Client: The target is a bacterial O-acetyl-ADP-ribose deacetylase: MGLQFIKGDITEIKADVIVNAANTELKHGGGVARAILLKGGKIIQEESDKIGWVDLGDFAITSAGNLKAKKIVHIPTIDYKNSKKISYSMLESVLIKVFSWCKENKMKSIALPLLGTGVVGLEKERAKEIIKKVARDFEDLDVMVVEK

My starting nanobody is: QVQLVESGGGLVQAGGSLRLSCAASGRTFDVFAVGWFRQAPGKEREFVAAIRRVLSETYYADSVKGRFTISRDNAKNTVYLQMNSLKPEDTAVYYCAAVTLGVGGRFKPELFDYWGQGTQVTVSS

Co-folded model of the target and the binder:
């Protein structure tokens, strides 16, 4: 099992779990979130609206609609309401939680974008180092980091 | 579908303790979190405590922190609420609830799909 860095469209990846770079309100209006909503369908936003809010450092889960996944994990990277952004330490903490959830729920593969490296401004190489660090403890999980 | 049955309610003197149980049956592997809510006469149903499947993370309302402990026994599909140092203001009907949607750390009653019948807790002074 391993860690891969892939160039491509995360909405086309086949994996048990696809990670969305969300905001705390789960309003999927731009970037990866919009692409996931458009490809996966409105059920994703409907379920997200029911959930309503997810704090930075935590995550939420919806069905995957038309994506090639069992579930979407929504990790907020930005809180527009309170003008806050995910930190490196929050990124590490939430990835541990998500990968642990994958193990507990027998998910064998997960695809994620480089969280926090767009408008939020985390450095790509440092974000990759955090993902590598966390992935070392989850040997049975295939981790795909997907960059455009 | 999930069925939830609460037990352990009753009458107790202030300062005393009770342990509530919530036994789950049916499609319990789909449950993401179990929570306890309570409703006193004339008041809205309010959040008390929840436990998520992820790392067994626990959450408490401020009014019960340090006095109540939520825990889970996966072998029995049962969630417990240990209530210590009980006060008259803890008097309410306590409801167990379950949600299958992957909610974050905020637990509103509207999120929960399955509800038990409730168990009365009465704390006398």
């Amino acid at each position: 099992m391993g860690l891969q860095f892939i160039k491509g469209d995360i909405t086309e990846i086949k994996a048990d779990v696809i990670v969305n770079a969300a905001n705390t309100e789960l309003k999927h209006g731009g970037g990866v979130a919009r692409a996931i909503l458009l490809k996966g369908g409105k059920i994703i936003q409907e379920e997200s609206d029911k959930i309503g809010w997810v704090d930075l450092g935590d995550f939420a889960i919806t069905s995957a609609g038309n994506l090639k996944a069992k579930k979407i994990v929504h990790i907020p990277t930005i809180d527009y309401k309170n003008s806050k952004k995910i930190s490196y330490s929050m990124l590490e903490s939430v990835l541990i939680k998500v990968f642990s959830w994958c193990k507990e729920n027998k998910m064998k593969s997960i695809a994620l974008p480089l969280l926090g490296t767009g408008v939020v401004g985390l450095e790509k190489e440092r974000a990759k180092e955090i993902i590598k660090k966390v992935a070392r403890d989850f040997e049975d999980l295939d981790v795909m980091v997907v960059e455009k | 579908q999930v069925q939830l049955v609460e037990s352990g309610g009753g009458l107790v003197q202030a300062g005393g303790s009770l342990r509530l149980s919530c036994a789950a049956s049916g499609r319990t592997f789909d449950v993401f979190a179990v929570g306890w809510f309570r409703q006193a006469p004339g008041k809205e149903r309010e959040f008390v405590a929840a436990i998520r499947r992820v790392l067994s993370e626990t959450y408490y309302a401020d009014s019960v922190k340090g006095r109540f402990t939520i825990s889970r026994d996966n072998a029995k599909n049962t969630v417990y609420l240990q209530m210590n140092s009980l006060k008259p203001e803890d008097t309410a009907v306590y409801y167990c609830a379950a949600v299958t949607l992957g909610v974050g750390g905020r637990f509103k009653p509207e999120l929960f799909d399955y509800w038990g019948q409730g168990t009365q807790v009465t704390v006398s002074s």

How does it sit?

Consultant: All structures and binding outcomes here are computed, not measured. Numbering runs sequentially along each chain. The binder's CDR3 lies against target E47, K50, I51, W53 and D55, pairing backbones with I61. CDR1 also touches I61, while CDR2 reaches D58, F59, K97, S100 and W101.

Client: Binder F29 has no steady contact, and L111 rests against target K50. True or false: F29→S with L111→V favors binding.

Consultant: True, as predicted; this becomes the baseline. S29 stays clear of the target, V111 still meets K50, and binder D113 loses its K50 salt bridge. These contacts don't explain the gain.

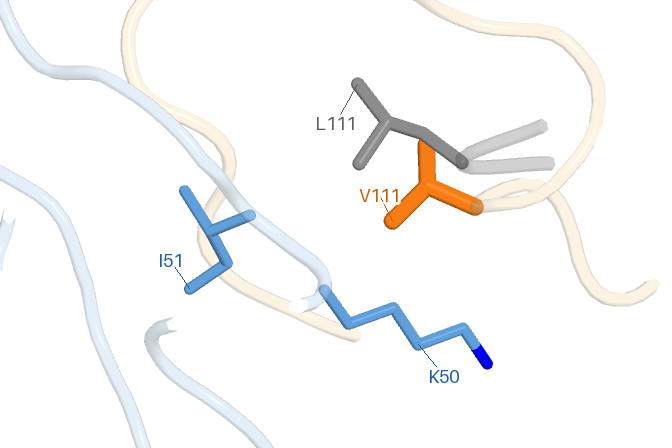
L111→V beside target K50 and I51, with the old side chain gray, the new orange and target residues blue. Throughout, dashed lines are the polar contacts of just the one model drawn; the text follows the consensus of the predictions, so the two can differ.

Client: Binder R53 grazes target E104; R106 lies on W53 and salt-bridges D55. How would R53→N with R106→Y fare?

Consultant: Likely better, and both carry forward. N53 hydrogen-bonds to target N105. Y106 packs against W53 and D55 and hydrogen-bonds to D55. Tyrosine plausibly suits this spot by combining a ring with a polar tip, though neither substitution is isolated.

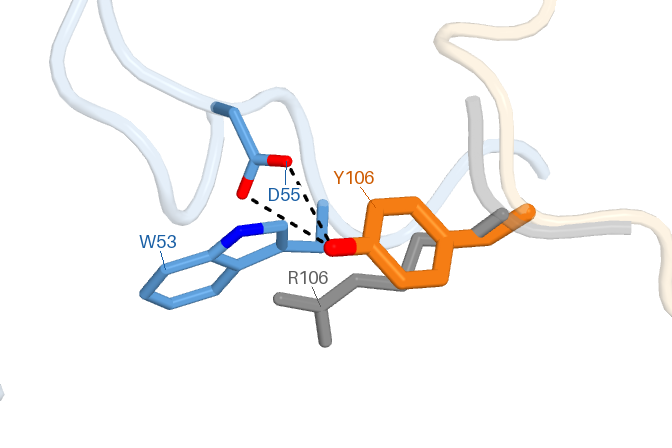
R106→Y with target W53 and D55.

Client: Binder L55 leans on target S100, and Y106 covers W53 and D55. Do L55→H and Y106→H make the association less stable?

Consultant: Yes, in the prediction. H55 adds a hydrogen bond to S100. H106 keeps the W53 contact and the bond to D55 but no longer packs against D55, so the smaller ring may contribute to the loss.

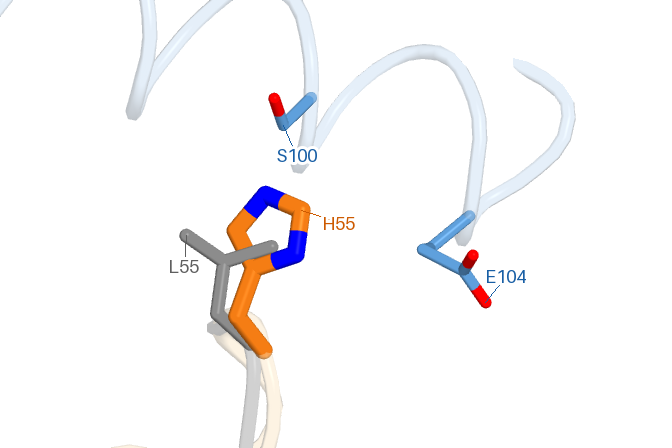
L55→H with target S100 and E104.

Client: Binder F32 touches target I61, and L55 touches S100. Should I prioritize F32→Y with L55→N?

Consultant: No, predicted binding falls. Y32 adds contact with target W101 and a hydrogen bond to K71, but N55 only brushes K97, S100 and E104. Losing leucine's packing may outweigh those additions.

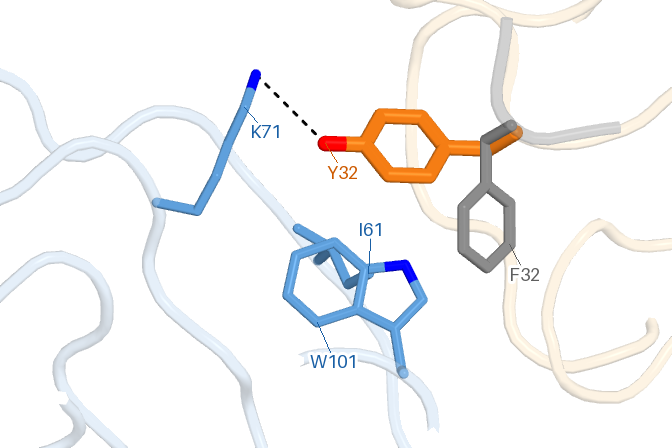
F32→Y with target I61, K71 and W101.

Client: Say we engineer F32→Y with L55→G, at those same I61 and S100 contacts. Gain, loss or no real change?

Consultant: A large predicted loss. Y32 keeps I61, but G55 merely skims target E104. Binder N53 loses its bond to N105, and binder V54 leaves F59. Since the previous design also has Y32, glycine looks costlier than asparagine, perhaps by loosening CDR2.

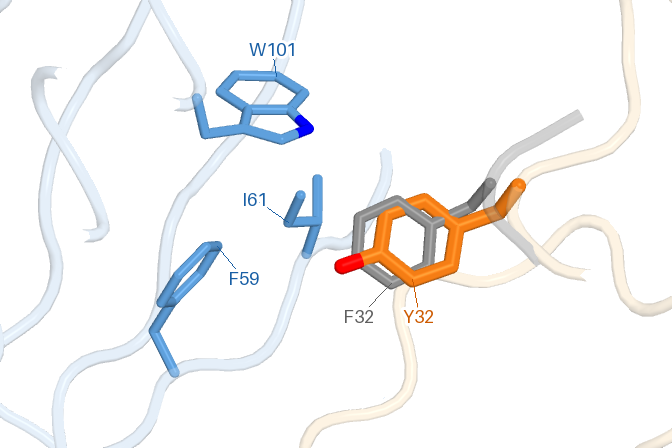
F32→Y with target F59, I61 and W101.

Client: Binder G102 pairs backbones with target I61, and V103 grazes I51 and F59. How do you classify the effect of G102→F with V103→K?

Consultant: Predicted binding is sharply decreased, and no reliable pose emerges. Such close backbone pairing may leave no room for a ring, though the lysine could also be responsible.

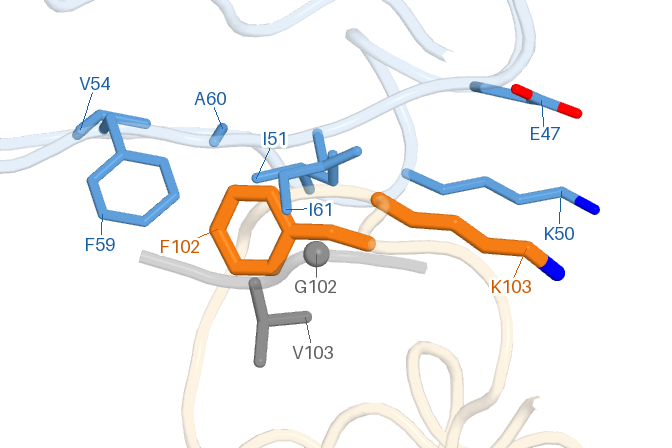
G102→F and V103→K laid onto the earlier design's pose, with target E47, K50, I51, V54, F59, A60 and I61.

Client: True or false: F32→M alone, at the target I61 contact, favors binding.

Consultant: False; predicted binding is about the same, so F32 stays. M32 touches I61 and W101, suggesting that a flexible hydrophobic chain can stand in for the ring.

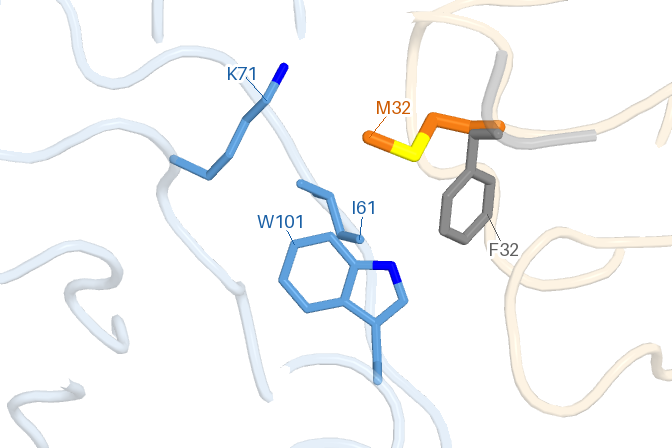
F32→M with target I61, K71 and W101.

Client: Binder G105 now only skims target D58. How would G105→R fare?

Consultant: Likely better; it joins the baseline. R105 only brushes target D55 and D58, but positive charge may suit this acidic loop. Binder F32 gains contact with W101, D113 regains its K50 salt bridge, and E57 no longer sits near the like-charged D58.

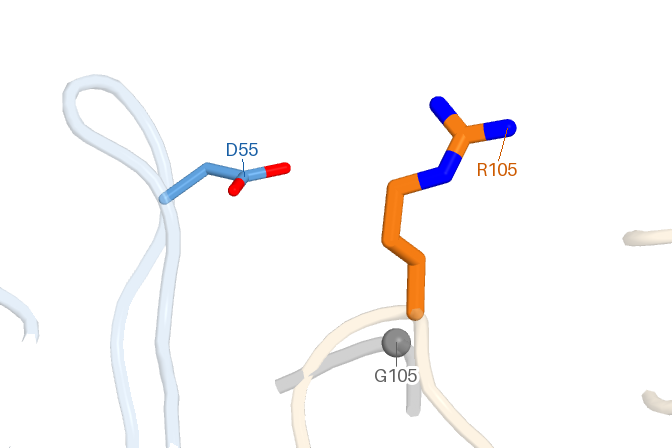
G105→R with target D55.

Client: Binder L101 nestles against target E47, K50 and I51. Does L101→D make the association less stable?

Consultant: Yes, far less by prediction, with no dependable pose. Aspartate probably forfeits hydrophobic packing while placing negative charge near E47.

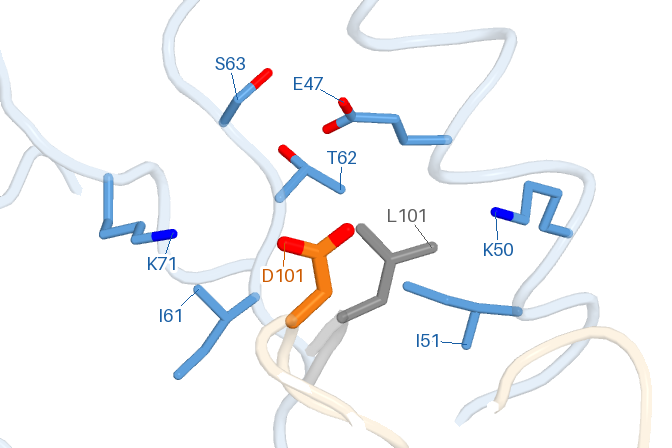
L101→D with target E47, K50, I51, I61, T62, S63 and K71.

Client: Binder N53 hydrogen-bonds to target N105. Should I prioritize N53→R?

Consultant: No particular reason; predicted binding hardly changes, and N53 stays. Arginine packs against target E104 and forms a salt bridge, apparently an even trade. That hints that Y106 drives the earlier gain from R53→N with R106→Y.

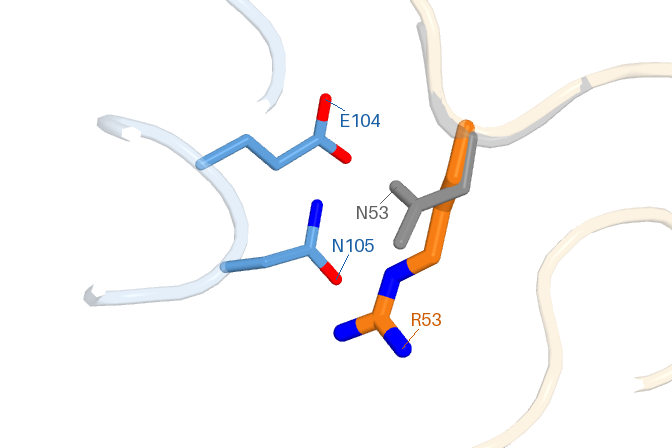
N53→R with target E104 and N105.

Client: Binder L55 meets target S100 and now has a backbone hydrogen bond to E104; V103 grazes I51 and F59. Say we introduce L55→N with V103→F: gain, loss or no real change?

Consultant: A large predicted loss, without a trustworthy pose. Asparagine may again weaken packing, and phenylalanine may crowd CDR3, but their effects can't be separated.

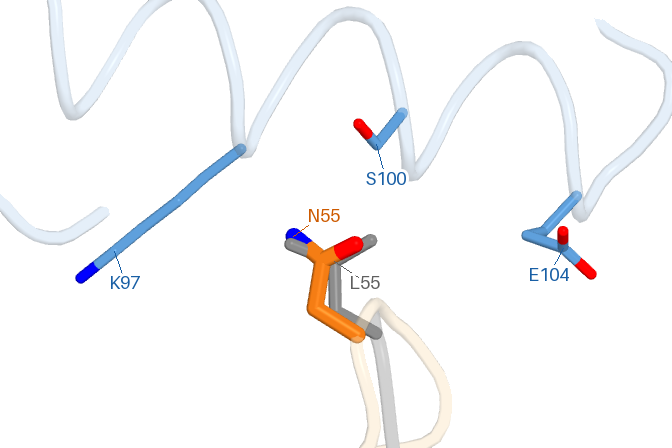
L55→N with target K97, S100 and E104.

Client: At those same contacts, how do you classify L55→A with V103→T?

Consultant: Predicted binding is greatly decreased. T103 brushes target I51 and F59 as valine does, while A55 loses S100 and scarcely reaches E104. That suggests the shortened side chain at 55, although threonine's polarity could also matter.

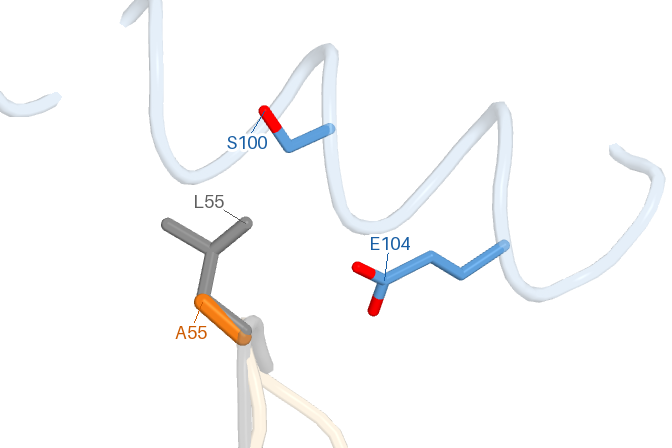
L55→A with target S100 and E104.

Client: Binder E57 salt-bridges target K97, and Y106 lies on W53 and D55. True or false: E57→W with Y106→K favors binding.

Consultant: False; it is predicted to disfavor binding heavily, and the pose is uncertain. Removing both a charge pair and an aromatic contact may be too much.

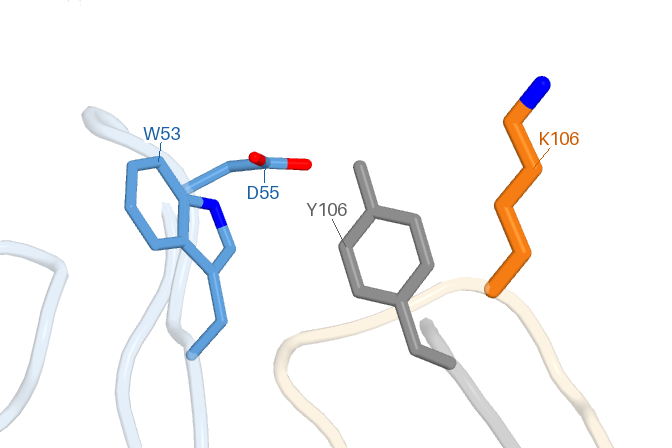
Y106→K with target W53 and D55.

Client: Binder G102 pairs with target I61, and R105 skims D55 and D58. How would G102→M with R105→Q fare?

Consultant: Likely far worse, with no convincing pose. Glutamine removes the charge near the acidic loop, and methionine may obstruct backbone pairing, as phenylalanine might.

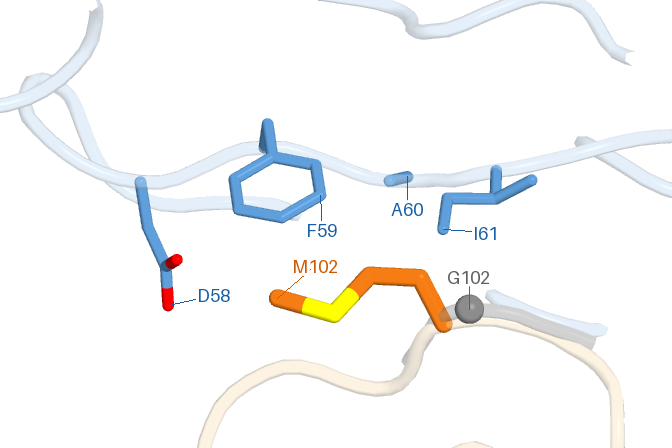
G102→M with target D58, F59, A60 and I61.

Client: Binder V54 rests on target F59, and L55 meets S100 and E104. Do V54→Y and L55→M make the association less stable?

Consultant: Yes, according to the prediction. Y54 touches F59, K97 and W101, and M55 keeps leucine's contacts, so the contacts leave this loss unexplained.

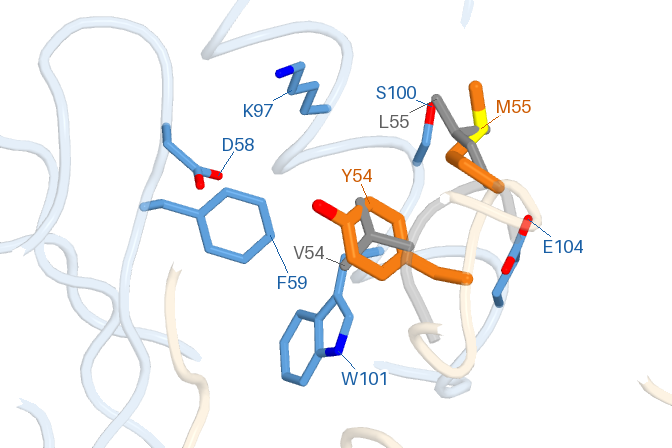
V54→Y and L55→M with target D58, F59, K97, S100, W101 and E104.

Client: Which design is best overall?

Consultant: The one carrying F29→S, R53→N, G105→R, R106→Y and L111→V. It has a confidently modelled interface and is predicted to bind far better than the start: QVQLVESGGGLVQAGGSLRLSCAASGRTSDVFAVGWFRQAPGKEREFVAAIRNVLSETYYADSVKGRFTISRDNAKNTVYLQMNSLKPEDTAVYYCAAVTLGVGRYFKPEVFDYWGQGTQVTVSS

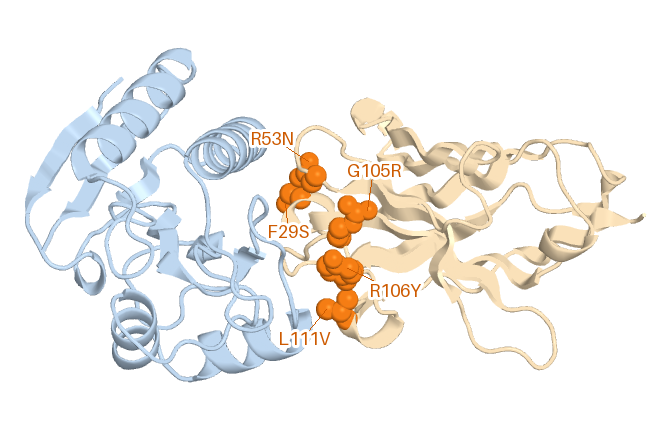
The final complex, target pale blue and binder pale orange, with side chains that differ from the start as orange spheres.

Client: What does this target want from a binder?

Consultant: In CDR3, the predictions favor leucine at 101 against target E47, K50 and I51, glycine at 102 for pairing with I61, arginine at 105 near the acidic loop, and tyrosine at 106 on W53 and D55. Binder 32 takes phenylalanine or methionine against I61 and W101, and 53 takes asparagine or arginine.

The best design also keeps binder V54 on target F59 and L55 on S100, plus salt bridges from binder R52, E57 and D113 to target D58, K97 and K50, respectively.

The predictions argue against aspartate at binder 101. They also discourage bulk at 102 and replacing L55 or V103, though that evidence comes only from paired substitutions. Extra contacts alone do not assure better predicted binding.